Reading nanobody mutations against a phage protein

The surface this nanobody covered on its target, a phage protein from bacteria, had two neighboring parts. One was a polar loop running into the start of a helix. The other was a more hydrophobic loop leading into a helix with exposed acidic and basic side chains. All structures and binding effects here were predicted by computer, and none was measured in a lab.

Target sequence: MRIWVKMFESNHMIKDLTIEDYSSDTRTHKVYNALEKACVEFDLQKPIWLESTIADFKRTGKTRFTRDCFIEDISFDYLEFHVIEEDY

Starting nanobody: QVQLQESGGGLVQAGGSLRLSCAASGSFKSIESMGWYRQAPGKEREQVAGIEDDGTTAYADSVKGRFTISRDNDTVYLQMNSLKPEDTAVYYCAAIAVILGPRRRLGEYWGQGTQVTVSS

The two are predicted to dock like this:
Amino acid sequence: MRIWVKMFESNHMIKDLTIEDYSSDTRTHKVYNALEKACVEFDLQKPIWLESTIADFKRTGKTRFTRDCFIEDISFDYLEFHVIEEDY
Amino acid sequence: QVQLQESGGGLVQAGGSLRLSCAASGSFKSIESMGWYRQAPGKEREQVAGIEDDGTTAYADSVKGRFTISRDNDTVYLQMNSLKPEDTAVYYCAAIAVILGPRRRLGEYWGQGTQVTVSS
């Protein structure tokens, strides 16, 4: 699977990263681990998957981690987390 | 929050079988994924088998056809057949769950592990 992670500030994408995971793990574990990998690359603590964040992701394969998902203070508005290629 | 308790490990001769169990308990709304990982001495931890909440399974190539994962409510099982000395490891249960509390969120939880030893 491939996941596109974008960092937005003032309606501009300021950073992005594509995570690929073709391992034989479950989809949920791949999704959970992809966020961790992106946060390591962006030098962030992992944001919290809130119930609304989970619901949006399950509905569309895309969600936004806004300021209320982060324990730390962040300088941007949100991370967009988007599955752009499913496992087949 | 979530406690995972493994059982069913032990010593078995090559070609034998074991059945591992992992029971989840605690304050959670749902378990989205459960699985088994293993670590042999001097090696990195590797994925063995996993099961999604919809019943979809995933297996490492090294165990396909020999191991079967199944789930009954909040308990996951690993049936291990045709065991080889190479299967010797500590087996860990892991789960990703939506936990209850002031803010519902995902969490990842691990058991303490159970030893599986396959003698030749």

Numbering runs sequentially along each chain, with no antibody scheme. Every mutation was in the nanobody, and each round was built on and compared with the incumbent, the best design up to then.

Round 1 was A58->N + R105->Y. A58 in CDR2 had packed on target D25 and T26, and R105 in CDR3 on target I48. Relative to the incumbent, the pair was predicted to bind about the same, so the starting design stayed. N58 kept only the D25 contact, while Y105 still lay on I48. Both changes may have been harmless, or they may have offset each other.

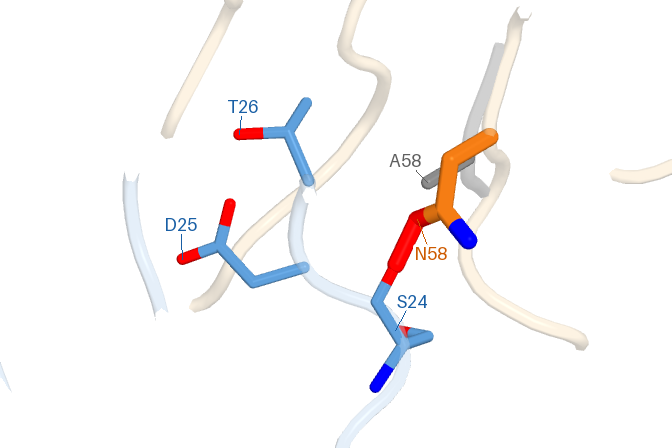
A58->N beside target S24, D25 and T26, with the old side chain gray, the new one orange and target residues blue. The close-ups each come from a single predicted structure, whose polar contacts are dashed; some don't hold up in repeat predictions, and the text doesn't count them.

Round 2 tried E32->W + S33->T in CDR1. E32 had formed a salt bridge with target K58, and S33 had hydrogen-bonded to target T26 and H29 while touching T28. Predicted binding dropped. W32 packed on target T28, I54 and K58, and T33 lost the hydrogen bond to H29. The added packing may not have repaid the lost polar contacts.

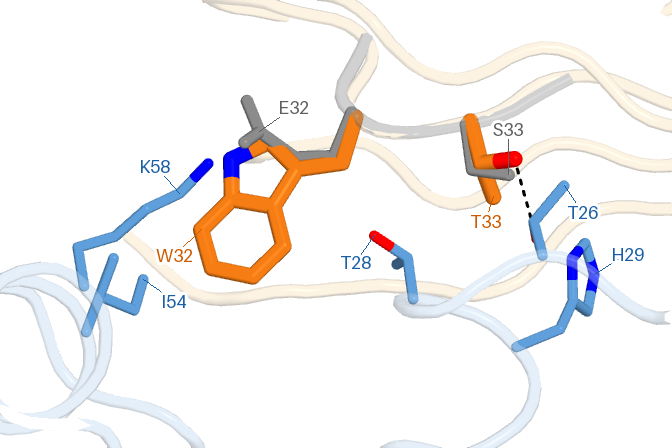
E32->W + S33->T with target T26, T28, H29, I54 and K58.

Round 3 combined S33->D, at that same serine, with V98->G, where the CDR3 valine had only grazed target I54. In short, the prediction was much worse. D33 kept the hydrogen bond to target T26 but not to H29, and G98 made no lasting contact. Nanobody R104 and L106 also lost their backbone hydrogen bonds to target E51 and W49, so glycine may have loosened CDR3.

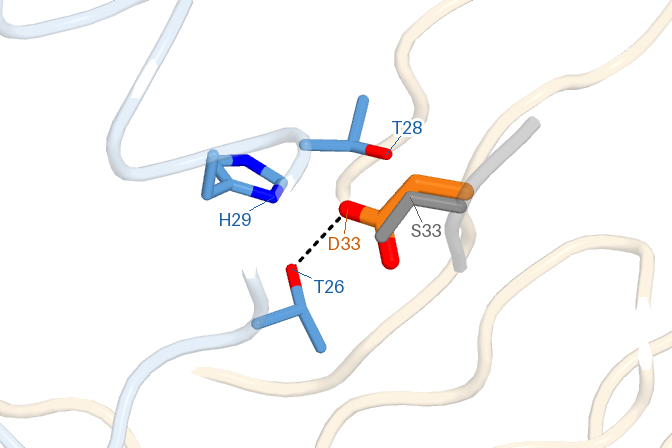
S33->D near target T26, T28 and H29.

Round 4 was I96->P alone. I96 in CDR3 had rested on target T28, H29 and Y32. Versus the incumbent, this variant was computed to be a far weaker binder, and it could not be placed reliably on the target. Proline has less reach and no backbone NH, so it probably disturbed both the packing and the base of the loop.

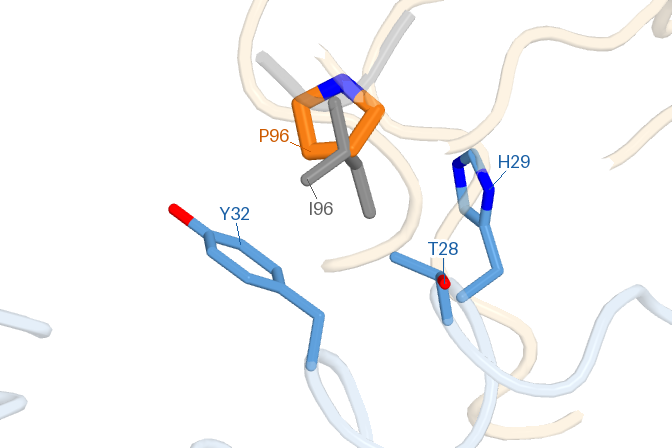
I96->P, overlaid on the earlier design's pose, with target T28, H29 and Y32.

Round 5 made E32->D + A94->G. E32 had paired with target K58, and A94, at the start of CDR3, had brushed target H29. With these, the nanobody appeared in the model to bind less tightly. D32 kept the salt bridge and G94 had no stable contact. The contacts explained little, though a shorter acid or a more flexible backbone could have had a cost.

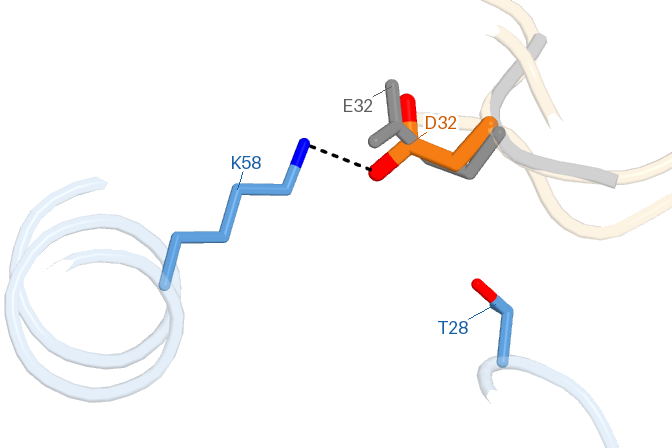
E32->D with target T28 and K58.

Round 6 put V98->P + R105->N + L106->A into CDR3. V98 had skimmed target I54 and R105 had lain on I48. L106 had packed on target Y32, W49 and I54, with a backbone hydrogen bond to W49. Predicted affinity was greatly reduced, and no dependable binding geometry emerged. Removing the leucine's hydrophobic bulk was a plausible cause, but so was reshaping the loop with proline.

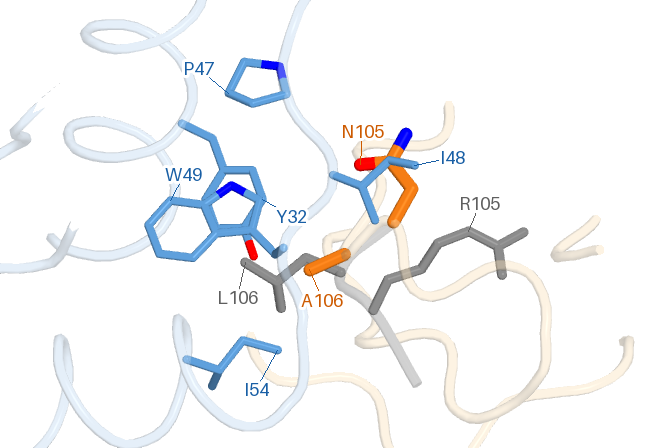
R105->N + L106->A with target Y32, P47, I48, W49 and I54.

Round 7 was E52->R + D53->S + R103->Q. In CDR2, E52 had hydrogen-bonded to target T26 and T28 and to the backbone of R27 and T28, while D53 had just reached target K58. R103 in CDR3 had packed on target L50 and bonded to D68 through a salt bridge and a backbone contact. Relative to the incumbent, the trio was predicted to bind far worse, with its placement uncertain. Exposed NH groups at the start of a helix suit a carboxylate, which made the charge reversal at 52 a reasonable suspect.

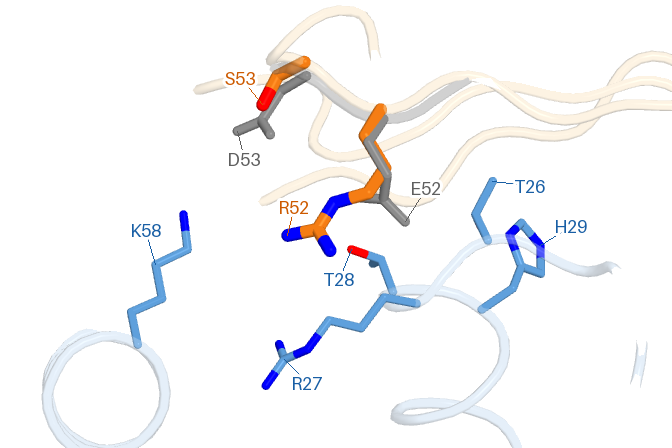
E52->R + D53->S, overlaid on the earlier design's pose, with target T26, R27, T28, H29 and K58.

Round 8 brought S30->R + I96->L + R104->P. S30 in CDR1 had made no lasting contact, and I96 had sat on target T28, H29 and Y32. R104 had held target E51 by packing, a salt bridge and a backbone hydrogen bond. Computed binding rose, and this became the incumbent. R30 formed its own salt bridge with E51, despite lying near the positive target K58. L96 kept the same partners and P104 packed on E51, though nanobody L106 lost touch with target I54. R30 may have taken over the charge pairing while proline stiffened CDR3.

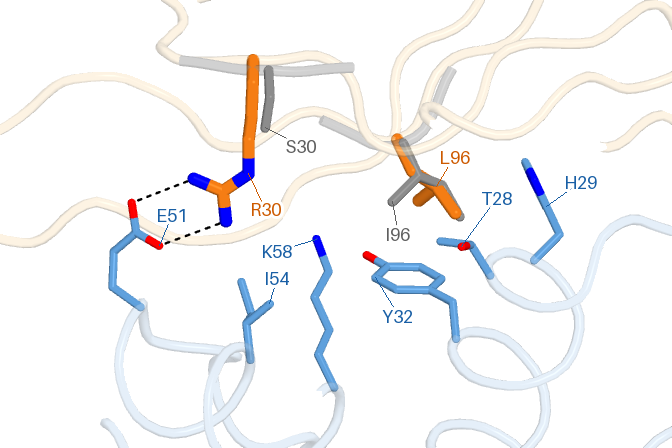
S30->R + I96->L with target T28, H29, Y32, E51, I54 and K58.

Round 9 tested S33->D + E52->D + P104->G. S33 had hydrogen-bonded to target T26, E52 to R27 and T28, and P104 had packed on target E51. In a word, the prediction was worse. D33 kept the serine's contacts, but D52 hardly reached the target, and G104 traded packing for a backbone hydrogen bond. Nanobody Y37 lost its hydrogen bond to target D25. Aspartate was probably too short at 52, though the other mutations may have contributed.

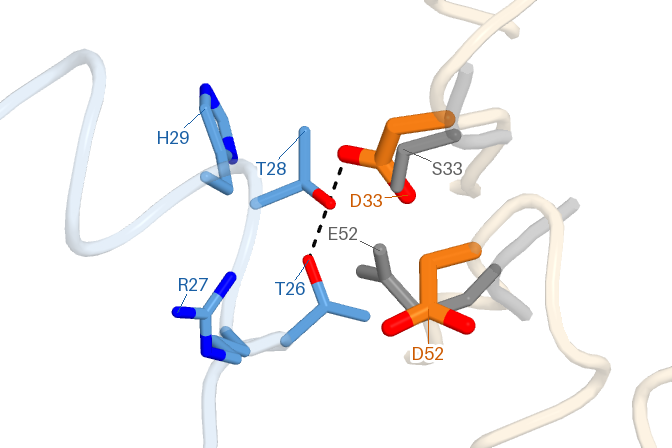
S33->D + E52->D with target T26, R27, T28 and H29.

Round 10 paired F28->I with R105->Y. F28 in CDR1 had no regular contact with the target, and R105 had packed on target I48. Versus the incumbent, this was predicted to be the stronger binder, and it took over. I28 stayed clear of the target and Y105 lay on I48, so the contacts did not explain the gain. An aromatic ring could suit that hydrophobic spot, but the same mutation had been part of a tie in round 1, and I28 may have mattered indirectly.

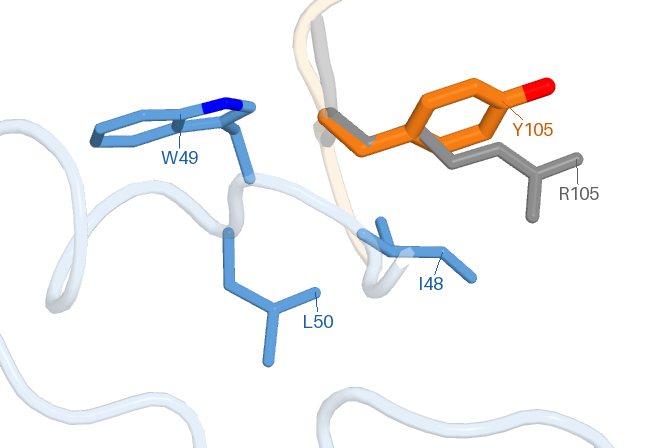
R105->Y with target I48, W49 and L50.

Round 11 was R30->K + A94->G + L106->A. R30 had paired with target E51, A94 had by then no persistent contact, and L106 had packed on target Y32 and W49. With these, the modelled nanobody bound far less tightly. K30 lost the salt bridge but remained near target K58, and A106 kept only its backbone bond to W49. Despite some new contacts elsewhere, nanobody S33 and Y37 lost hydrogen bonds to target T26 and D25. Losing both a charge pair and hydrophobic packing probably accounted for much of the drop.

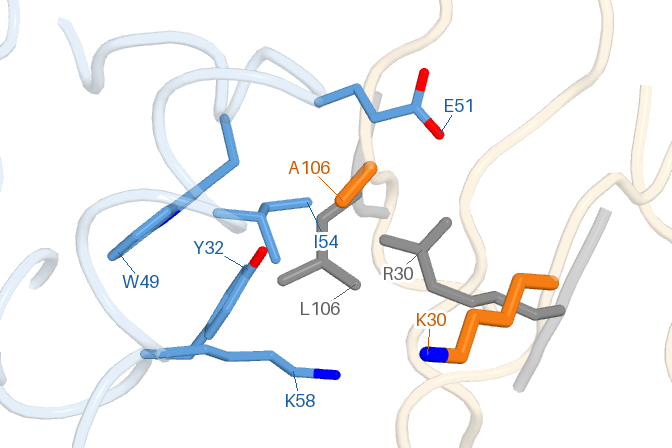
R30->K + L106->A with target Y32, W49, E51, I54 and K58.

Round 12 made P104->A + Y105->W, whose old side chains had rested on target E51 and I48, respectively. Expected affinity was reduced. Both packing contacts survived and A104 added a backbone hydrogen bond to E51, although nanobody Y59 lost its backbone bond to target S24. The local contacts offered no clear reason, but lost rigidity or the bulkier ring might have mattered.

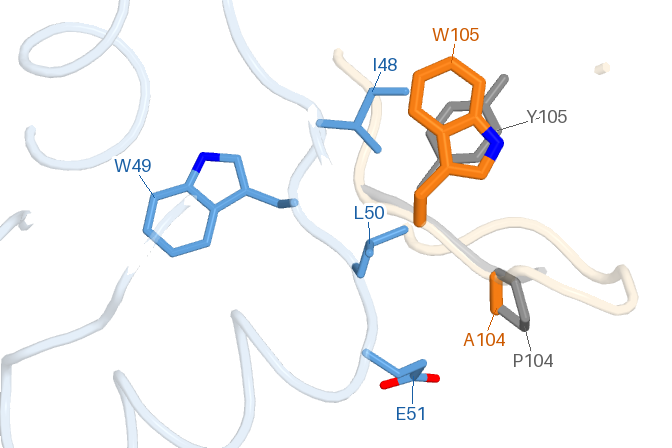
P104->A + Y105->W with target I48, W49, L50 and E51.

Round 13 tried S33->P + R103->Y. S33 had hydrogen-bonded to target T26 and touched T28, while R103 had packed on target L50 and bonded to the D68 backbone. Relative to the incumbent, the pair was predicted to bind worse. P33 packed on T26, T28 and H29 without the hydrogen bond, and Y103 made no sustained contact. Perhaps the rigid ring could not lie along L50 as a flexible chain had.

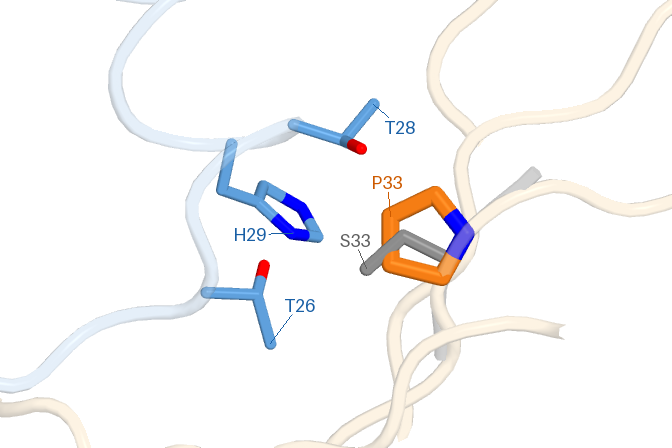
S33->P with target T26, T28 and H29.

Round 14 combined R30->S with I51->N + Y59->D in CDR2. R30 had paired with target E51, I51 had grazed target T26, and Y59 had made a backbone hydrogen bond to target S24. Predicted binding fell. S30 lost contact, N51 still only brushed T26, and D59 hardly met S24. Nanobody E52 also lost its bond to the target R27 backbone. This fit a useful role for R30, although replacing a usually buried isoleucine could have unsettled CDR2.

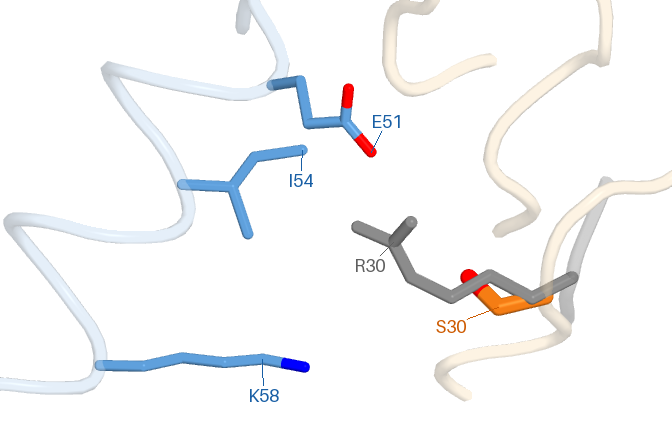
R30->S with target E51, I54 and K58.

Round 15 was A58->P alone, where the alanine had packed on target D25 and T26. Summed up in a word, the prediction was better, and this became the incumbent. P58 extended the packing to target S24, while nanobody S33 shifted from target T28 to T26. The compact ring probably fitted the target loop more fully and may have steadied the nanobody backbone.

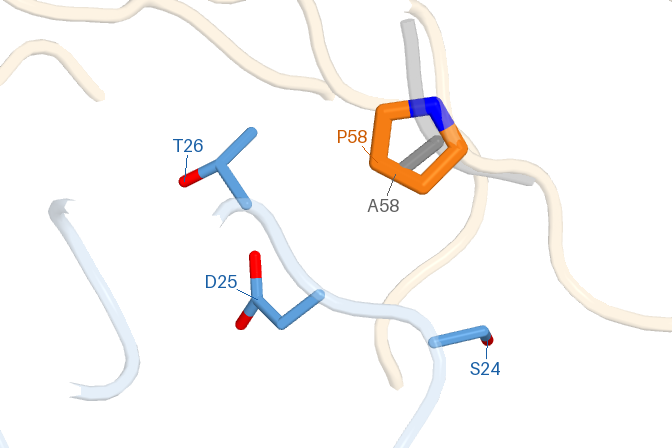
A58->P against target S24, D25 and T26.

Round 16 tested E32->D + P58->K + P104->G. E32 had paired with target K58, and P58 had covered target S24, D25 and T26. P104 had packed on target E51, by then with a backbone hydrogen bond too. Versus the incumbent, this was modelled as a much weaker binder. D32 kept its salt bridge. The new lysine bonded to target D87 and the D25 backbone, but left T26 and came near the positive target K30. G104 was almost out of contact, and nanobody R103 slipped off target L50. Removing both prolines may have cost more in fit and rigidity than the new bonds returned.

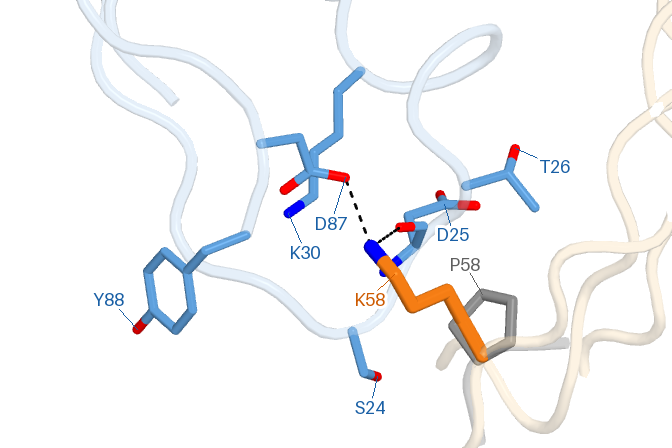
P58->K with target S24, D25, T26, K30, D87 and Y88.

Round 17 was R103->M. In this incumbent, R103 had only packed on target L50. With methionine, the nanobody was predicted to bind about as tightly, so arginine stayed. M103 also lay on L50, suggesting that a long, flexible chain mattered more here than charge.

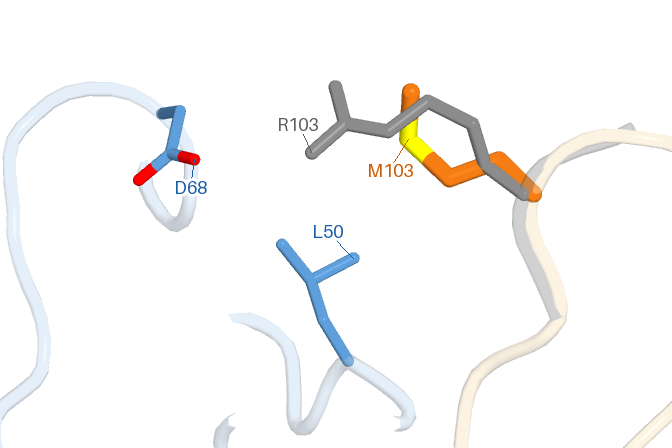
R103->M with target L50 and D68.

Round 18 made G50->Y in CDR2, where the glycine had only just met target T26. Computed affinity was sharply reduced. Y50 packed on target T26, T28 and H29, and other contacts appeared nearby. However, nanobody Q47 lost its hydrogen bonds to target S24, and S33 came off T26. The ring probably wedged into a space that was already closely fitted.

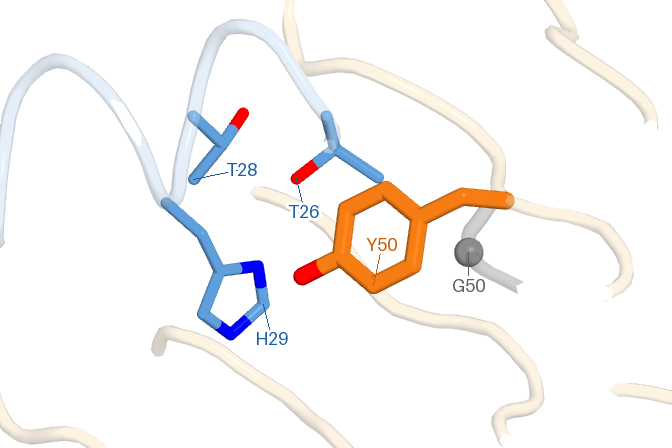
G50->Y with target T26, T28 and H29.

Round 19 was I51->F + L106->I. I51 had lightly touched target T26, and L106 had packed on target Y32 and W49 while bonding to the W49 backbone. Relative to the incumbent, the pair was predicted to bind far worse, and the model gave no trustworthy arrangement of the complex. Phenylalanine may have crowded the nanobody core, or isoleucine's earlier branch may have spoiled the fit at 106.

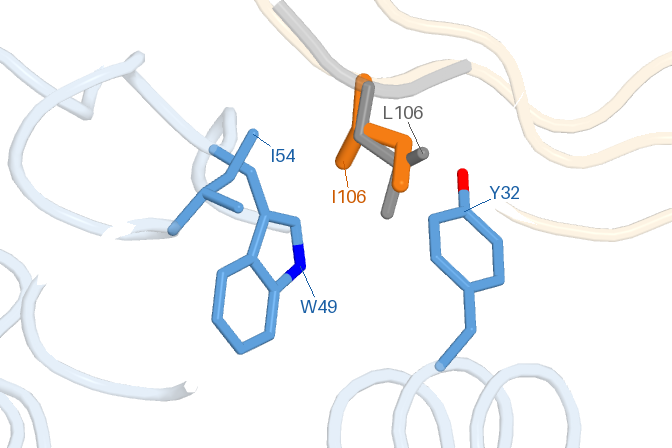
L106->I with target Y32, W49 and I54.

The best design overall was the one from round 15, carrying F28->I + S30->R + A58->P + I96->L + R104->P + R105->Y. It was predicted to bind far better than the start, with a confidently modelled interface.

Final nanobody: QVQLQESGGGLVQAGGSLRLSCAASGSIKRIESMGWYRQAPGKEREQVAGIEDDGTTPYADSVKGRFTISRDNDTVYLQMNSLKPEDTAVYYCAALAVILGPRPYLGEYWGQGTQVTVSS

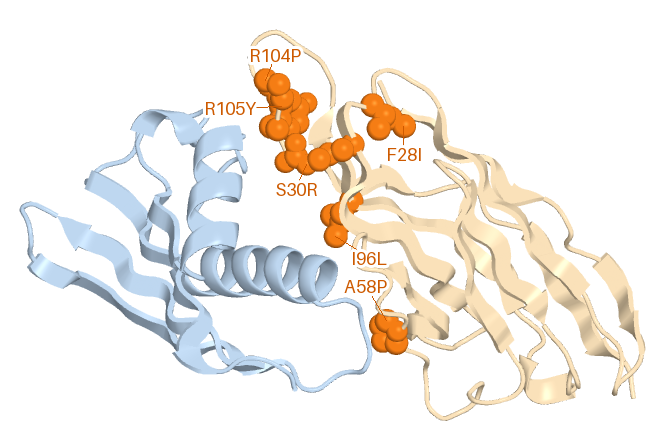
The whole final complex, with the target pale blue, the nanobody pale orange and side chains that differ from the start as orange spheres.

Along the target's polar stretch from S24 to H29, the predictions favored a close fit. On the nanobody, that meant proline at 58, the only gain traced to a single mutation, plus glycine at 50, a small serine at 33 and a glutamate at 52 long enough to reach the helix. Framework Y37 and Q47 added hydrogen bonds. On the hydrophobic side, the favored design placed L96 and L106 against target Y32, with L106 also pairing with the W49 backbone. It laid Y105 on target I48, P104 on target E51, and a flexible chain at 103, either arginine or methionine, on target L50. For charge, it set K29 and R30 against target E51, and E32 against target K58.

The clearest things to avoid, according to the predictions, were tyrosine at nanobody position 50 and proline at 96. Variants that replaced L106, shortened or reversed E52, or put glycine into CDR3 also fared worse, though always alongside other mutations. The predictions favored preserving the fit and backbone pairing over simply adding contacts.